# Nanobody designs against a RelE/ParE family toxin

The target was a type II toxin-antitoxin system RelE/ParE family toxin from Alphaproteobacteria.

Target sequence: MTRALKFRPAARRNVKRLAVFLGEAPESIADALIRKLENETDRLRRTPFIGRPLRDTPLREWITRYGRSAYVIRYTVSDKAVTIVRLWHGKENRPR

Starting nanobody (numbered sequentially along the chain): QVQLVESGGGLVQAGGSLRLSCAASGRSISTYSMGWFRQAPGKEREFVAAINARDGSTYYADSVKGRFTISRDNAKNTVYLQMNSLKPEDTAVYYCAAMLLSSTVFTEDYFDYWGQGTQVTVSS

A model of the two together, with the target as the first chain:
Amino acid sequence: MTRALKFRPAARRNVKRLAVFLGEAPESIADALIRKLENETDRLRRTPFIGRPLRDTPLREWITRYGRSAYVIRYTVSDKAVTIVRLWHGKENRPR
Amino acid sequence: QVQLVESGGGLVQAGGSLRLSCAASGRSISTYSMGWFRQAPGKEREFVAAINARDGSTYYADSVKGRFTISRDNAKNTVYLQMNSLKPEDTAVYYCAAMLLSSTVFTEDYFDYWGQGTQVTVSS
């Protein structure tokens, strides 16, 4: 049985801000980013334990990269749901 | 920017059928989960139907299951709502909406882009 995919209120606000930004971006850039984030959140729904656990919290974190940009998805996992807590643009970081 | 324009509303007798269209521009609808909502006078906007961006799975409010069908035509960048066996309680303004980053929750706050609405009136 597939887990639900939900967004906490803060994550919903992140998505709405993203929607405004993408509405002003060139179509090809916006479409590519939307598709990337759509695939990554669906991937977390299906395989939720690929994100790294955050120490001393129930949270996990998945970093996805697009070009020189990075997006961080912070989420929790239960038996019934993957819940996105936050989604934000991270500054580009060099590989570890 | 994605823009959504509904059409196909009108007056229809109970038991009749009506097909709504939602034409999108600015972005391909293939990247969004799409939905239909409706709002009757004096009531809150309520979910009607949705179609998932990735796998085409469809979802319906209990009040319309078996009577309404959501579909999409990506080539025409259009979403449809086929409404059969219409009842007076289906009278409402119908809105098309698009969801950036699909979810399995279909409350109004999960949809990021909205059309202006089209009136459907079902007479007895």

All structures here were modeled, so every effect on binding is a prediction rather than a measurement.

## 1. T104E

The binder's Thr104, in CDR3, lay against target Ala4 and hydrogen-bonded to the backbone of Leu5. With T104E, computed binding went up, and this design became the current lead.

Glu104 kept the Ala4 contact and a bond to Leu5, though the backbone-to-backbone pairing was lost. Neighboring binder Ser103 gained its own bond to Leu5. Glutamate formed no salt bridge, so the contacts did not clearly explain the gain.

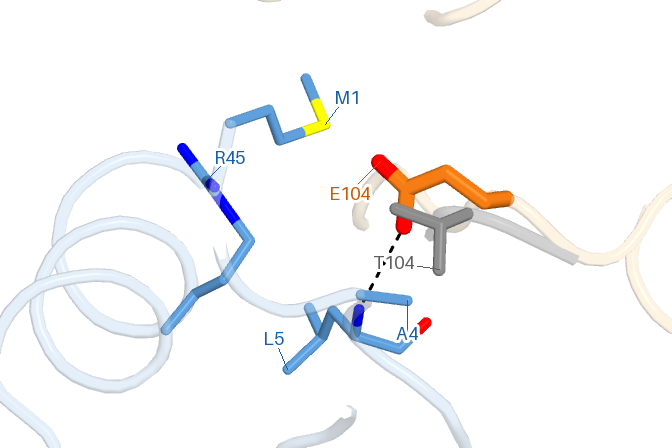
T104E beside target Ala4 and Leu5, with the old side chain in gray, the new one in orange and target residues in blue. Throughout, dashed lines are the polar contacts of just the one model drawn; the text counts only contacts that most of the models share.

## 2. S28N and L100V

Binder Ser28 in CDR1 only grazed target Asp31 and Arg35, while Leu100 in CDR3 rested on the helical residues Val15, Leu18, Ala19, Leu22 and Ile34. The design ranked higher, and both edits were carried forward.

Asn28 remained peripheral, and Val100 touched just Val15 and Ala19. This hydrophobic patch evidently accepted a smaller side chain, but neither edit could be credited separately.

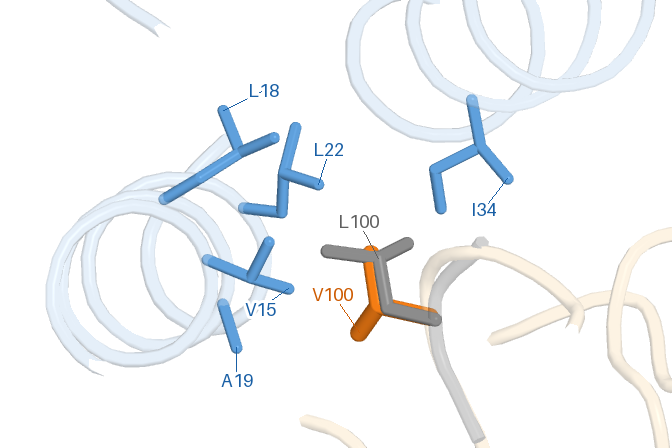
L100V with target Val15, Leu18, Ala19, Leu22 and Ile34.

## 3. A53S and Y110R

In CDR2, binder Ala53 brushed target Glu38. In CDR3, Tyr110 packed against target Phe7 and Arg12 and hydrogen-bonded to the Phe7 backbone. Computed binding went down, and neither edit was kept.

Ser53 made no more contact than alanine had. Arg110 still touched Arg12 but left Phe7, and binder residues 103 to 105 lost contacts along the same target strand. A looser hold on that strand was the likely cost.

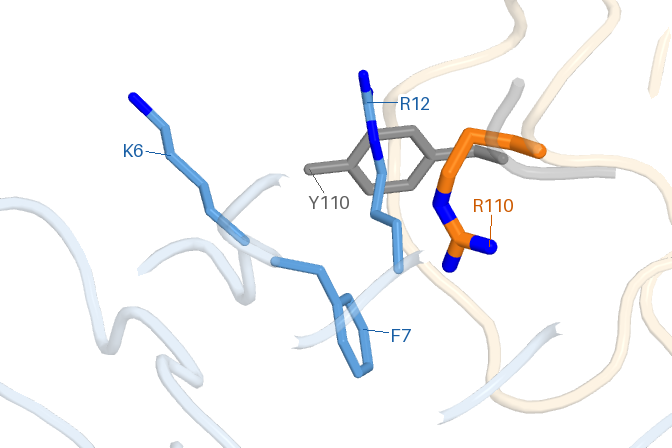
Y110R near target Lys6, Phe7 and Arg12.

## 4. I29L and Y110R

This design paired Y110R with an edit at binder Ile29, which had no stable contact with the target. Tyr110 was again the residue bridging target Phe7 and Arg12. The pair ranked lower than the current lead.

Leu29 made no lasting contact either. Arg110 lost Phe7 and brought its positive charge close to that of Arg12. Two declines sharing Y110R suggested that arginine fitted poorly in this version of the loop.

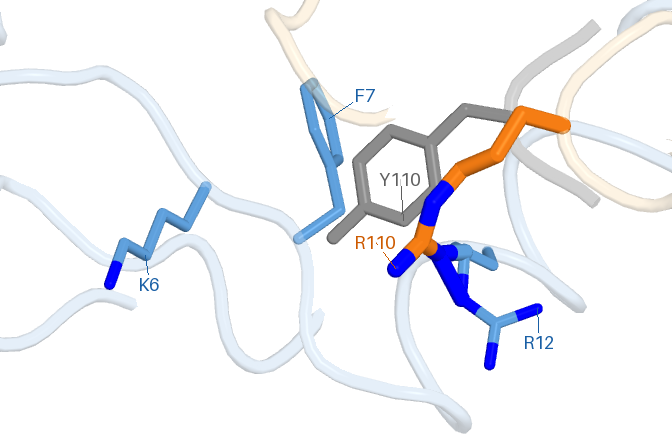
Y110R and the surrounding target residues Lys6, Phe7 and Arg12.

## 5. V105D

Binder Val105 leaned on target Lys6. Replacing it with aspartate sent computed binding down, and the current lead stood.

Asp105 found no steady partner, despite the nearby lysine. Binder Tyr110 also stopped packing on Phe7, and Ser103 lost its bond to Leu5. Here the edit seemed to give up packing without gaining a charge pair in return.

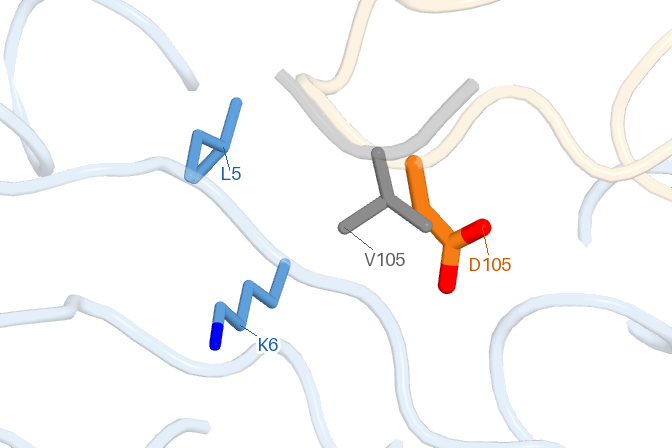
V105D next to target Leu5 and Lys6.

## 6. Y110N

Y110N put a small polar side chain in place of the binder tyrosine that touched target Phe7 and Arg12. The design ranked lower and was set aside.

Asn110 reached Arg12 but not Phe7, and binder Glu104 lost its bond to the Leu5 backbone. Asparagine is uncharged, so repulsion from Arg12 could not account for this decline. Losing Phe7 was the feature it shared with designs 3 and 4.

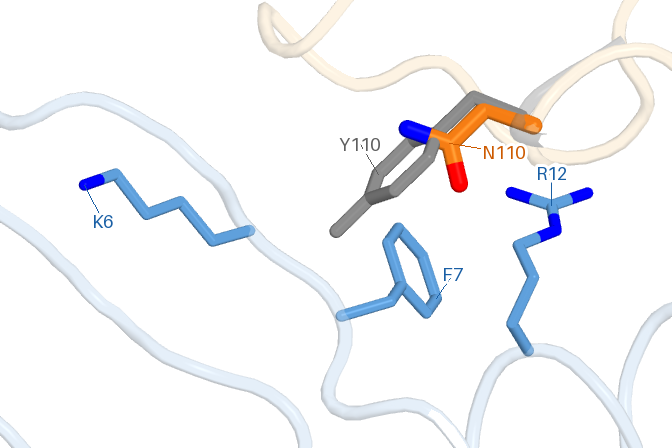
Y110N with target Lys6, Phe7 and Arg12.

## 7. T31V

Binder Thr31, in CDR1, sat against target Arg35. Swapping its hydroxyl for a methyl group left computed binding about the same, so the current lead was retained.

Val31 packed on target Asp31 and Ile34 as well as Arg35. The two side chains are nearly the same shape, and this part of the helix appeared to accept either.

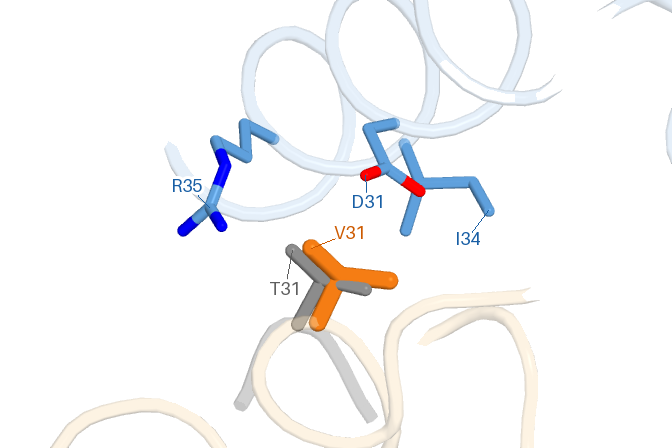
T31V against target Asp31, Ile34 and Arg35.

## 8. R27I, L101H, V105K and D112V

Binder Arg27 hydrogen-bonded to the backbone of target Leu22, Gly23 and Ala25 and lay against Glu27 and Ala30. Leu101 packed on target Phe7, Leu37 and Glu38, and Val105 on Lys6. Asp112 touched Ala19 and formed salt bridges with Arg12 and Lys16. This design ranked far lower and was dropped.

The model could not place the binder reliably, so new contacts could not be read. The edits removed hydrogen-bond donors and an acid, put a polar ring in a hydrophobic site and added a lysine near Lys6. Any of these could have contributed.

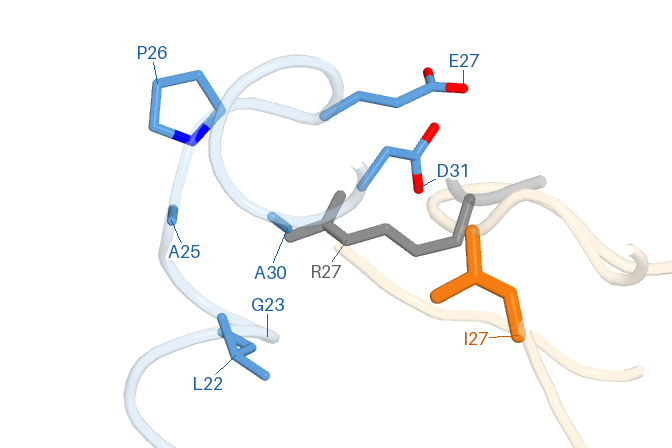
R27I, laid onto the earlier design's pose, near target Leu22, Gly23, Ala25 and Glu27.

## 9. T31V, N52L, V105D and Y110R

Binder Thr31 touched target Arg35, Asn52 had no consistent contact, Val105 touched Lys6, and Tyr110 engaged Phe7 and Arg12. Computed binding went up, making this design the current lead with all four edits.

Val31 again spread over target Asp31, Ile34 and Arg35, while Leu52 stayed off the interface. This time Asp105 formed a salt bridge with Arg12, and Arg110 packed on both Phe7 and Arg12. Binder Glu104 also regained its backbone pairing with Leu5.

V105D and Y110R had each appeared in lower-ranking designs. Together, the acid may have offset the charge of the two arginines and let Arg110 settle on Phe7. The pair was not tested without the other edits, so this remained an inference.

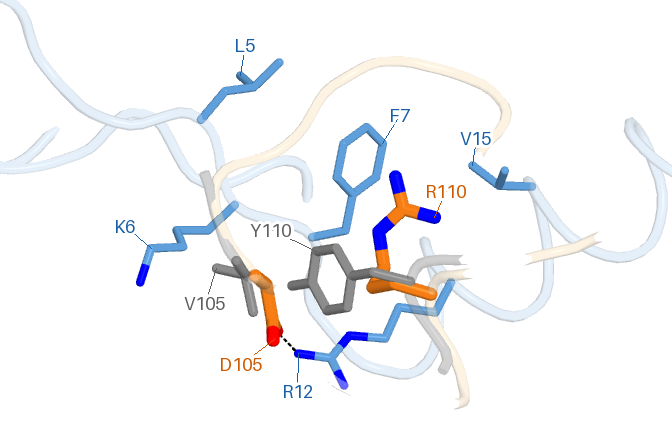
Y110R and V105D with target Lys6, Phe7 and Arg12.

## 10. Y113S

Binder Tyr113 packed on target Ala19 and hydrogen-bonded to its backbone. Y113S ranked about level with the current lead and was not adopted.

Ser113 no longer held the target, and binder Val100 lost Leu22, while Asp105 gained a bond to the Phe7 backbone. Either that bond compensated or the tyrosine had contributed little.

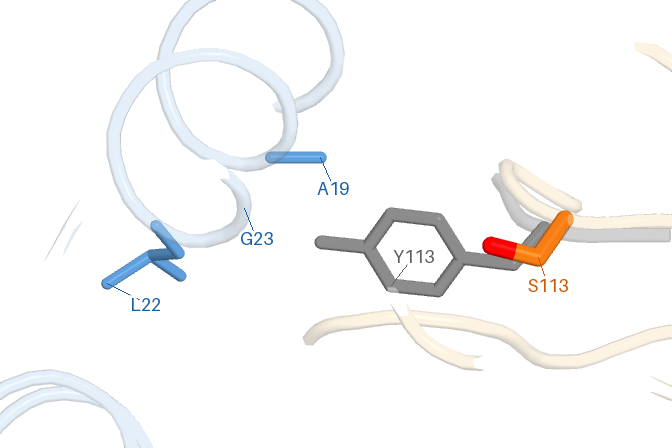
Y113S near target Ala19, Leu22 and Gly23.

## 11. R54K and L101I

Binder Arg54, in CDR2, formed a salt bridge with target Asp42, packed against Arg45 and made a backbone hydrogen bond with Glu38. Leu101 sat among target Phe7, Leu37 and Glu38. Computed binding went down sharply, and both edits were discarded.

No dependable pose emerged, although both edits were conservative. Isoleucine branches closer to the backbone than leucine, and lysine lacks arginine's flat, multi-donor head. Shape probably mattered at one or both sites.

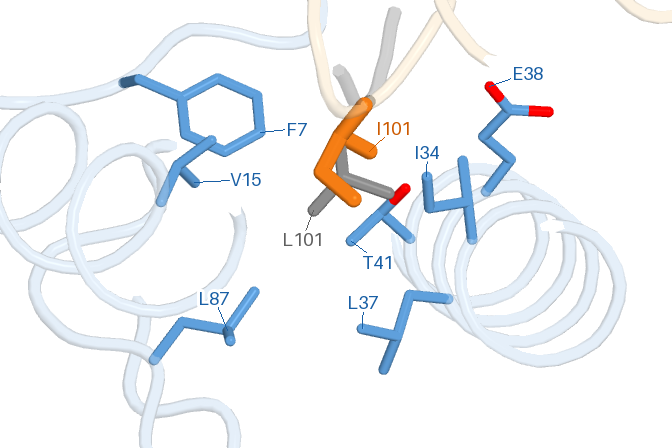
L101I among target Phe7, Val15, Leu37, Glu38 and Leu87.

## 12. T107G

Binder Thr107 made only glancing contact with target Arg12. Removing its side chain made no real difference to computed binding, and threonine stayed.

Gly107 had no persistent contact, consistent with a position that contributed little to the interface.

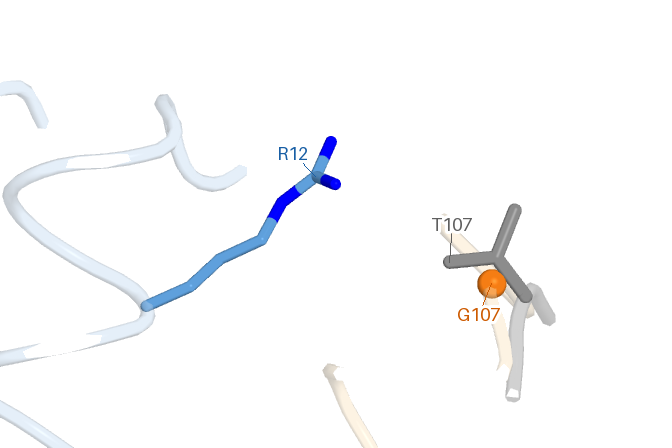
T107G near target Arg12.

## 13. Y32T, R54G, R110P and F111Y

Binder Tyr32 packed on target Ile34, Arg54 paired with Asp42, Arg110 lay on Phe7 and Arg12, and the backbone of Phe111 bonded to Lys16. The design ranked far lower, leaving the current lead in place.

Thr32 and Gly54 both lost touch with the target, Pro110 kept only Arg12, and Tyr111 just skimmed Lys16. Binder Arg27 also lost its bonds to Gly23 and Ala25. Weakening all three CDRs at once probably explained the size of the drop.

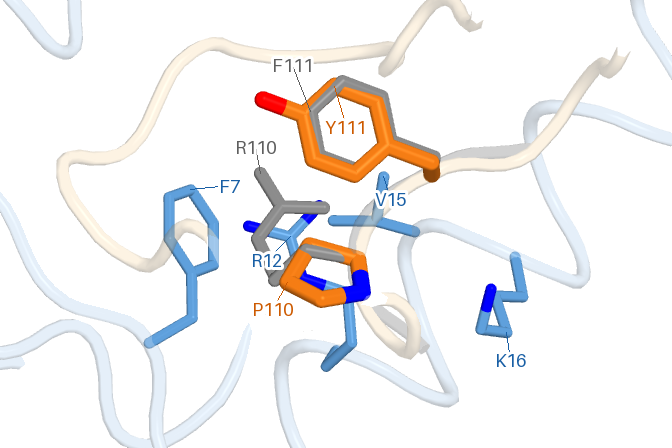
R110P and F111Y with target Phe7, Arg12 and Lys16.

## 14. R27E, V31T, D105A and D109G

Binder Arg27 bonded to the target backbone at Leu22, Gly23 and Ala25, and Val31 packed on Asp31, Ile34 and Arg35. Asp105 and Asp109 both formed salt bridges with target Arg12. With these edits computed binding went down steeply, and none was kept.

The binder's position was too uncertain to assign contacts. Glutamate cannot donate hydrogen bonds to backbone carbonyls and would sit near the target's acidic Glu27. Arg12 also lost its acidic partners. Both seemed likelier causes than the return to Thr31, given design 7.

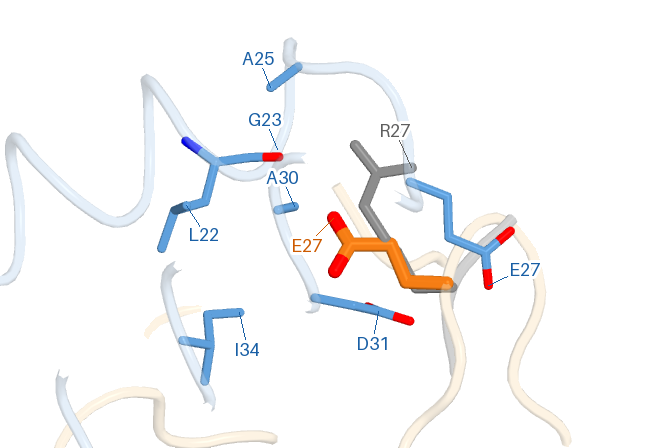
R27E, laid onto the earlier design's pose, near target Leu22, Gly23, Ala25 and Glu27.

## 15. F111Y

Binder Phe111 met target Lys16 through a backbone hydrogen bond. On its own, F111Y left the ranking essentially unchanged, and the current lead was kept.

Tyr111 made the same bond, which does not involve the ring. This suggested that the other edits had driven the drop in design 13.

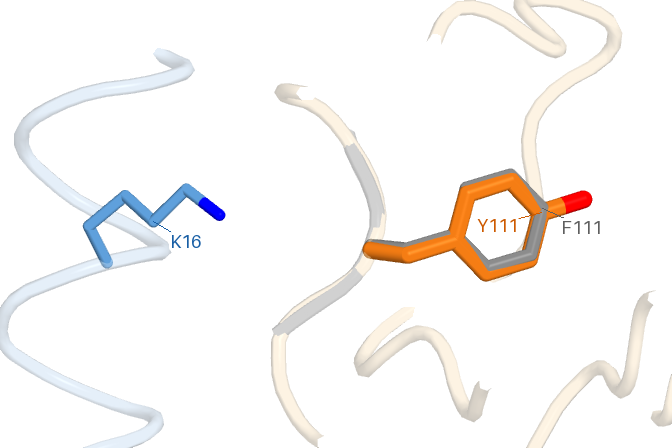
F111Y beside target Lys16.

## 16. R27I, L101F, S102N and S103T

Binder Arg27 held the target backbone at Leu22, Gly23 and Ala25, and Leu101 packed on Phe7, Leu37 and Glu38. Ser102 bonded to Glu38 through both backbone and side chain, and Ser103 touched Phe7. The design ranked far below the current lead and was not carried forward.

Phe101 reached further, adding target Val15, Leu18, Thr41 and Leu87. However, Ile27 lost hold of the target, Asn102 kept only the backbone bond, and Thr103 traded Phe7 for a bond to Leu5. Binder Glu104 lost Ala4 and its backbone pairing with Leu5. The extra packing apparently could not offset these losses, and the effect of phenylalanine alone remained unknown.

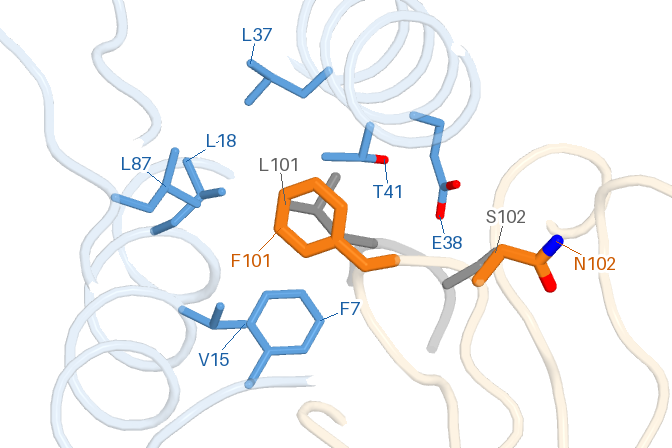
L101F and S102N with target Phe7, Val15, Leu18, Leu37, Glu38 and Leu87.

## 17. L101R, E104W, T107W and R110I

Binder Leu101 packed on target Phe7, Leu37 and Glu38, and Glu104 ran alongside Ala4 and Leu5. Thr107 grazed Arg12, and Arg110 covered Phe7 and Arg12. Computed binding went down by a large margin, so the edits were dropped.

The model produced no trustworthy arrangement of the complex. Burying a charge at position 101 was one plausible cause, though the bulky tryptophans or the loss of Arg110 could also have disturbed CDR3.

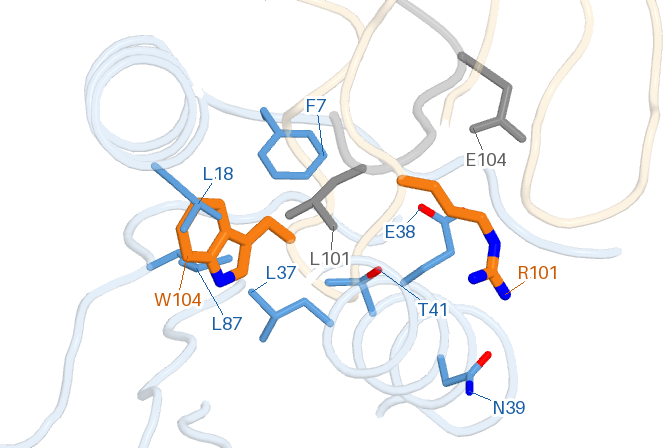
E104W and L101R, laid onto the earlier design's pose, with target Phe7, Leu18, Leu37 and Glu38.

## What the predictions favor

Design 9 was the best overall. It carried S28N, T31V, N52L, L100V, T104E, V105D and Y110R, ranked far higher than the starting nanobody and had a confidently predicted interface.

Final sequence: QVQLVESGGGLVQAGGSLRLSCAASGRNISVYSMGWFRQAPGKEREFVAAILARDGSTYYADSVKGRFTISRDNAKNTVYLQMNSLKPEDTAVYYCAAMVLSSEDFTEDRFDYWGQGTQVTVSS

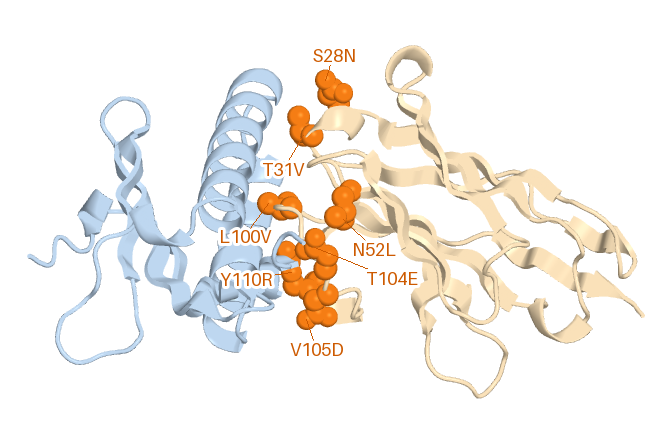
The final complex, with the target in pale blue, the binder in pale orange and side chains that differ from the start as orange spheres.

In the models, CDR3 carries most of the interface. The predictions favor a compact hydrophobic residue at binder position 100 against target Val15 and Ala19, leucine at 101 against Phe7 and Leu37, and serine at 102 bonding to Glu38. Glutamate is preferred to threonine at 104, beside the Leu5 backbone. Position 110 should reach Phe7, either as tyrosine or as arginine accompanied by Asp105. Acids at binder positions 105, 109 and 112 complement the target's Arg12 and Lys16.

Outside CDR3, the predictions favor keeping binder Arg27 to bond to the target backbone at Leu22, Gly23 and Ala25, and Arg54 to pair with Asp42. Every design that replaced Arg27, Arg54 or Leu101 ranked far lower, although each carried other edits too. Binder positions 31, 107, 111 and 113 tolerated the single edits tried.

The changes to avoid are those that give up target Phe7, strip the acids facing Arg12, introduce Asp105 or Arg110 without the other, or replace several anchoring residues at once.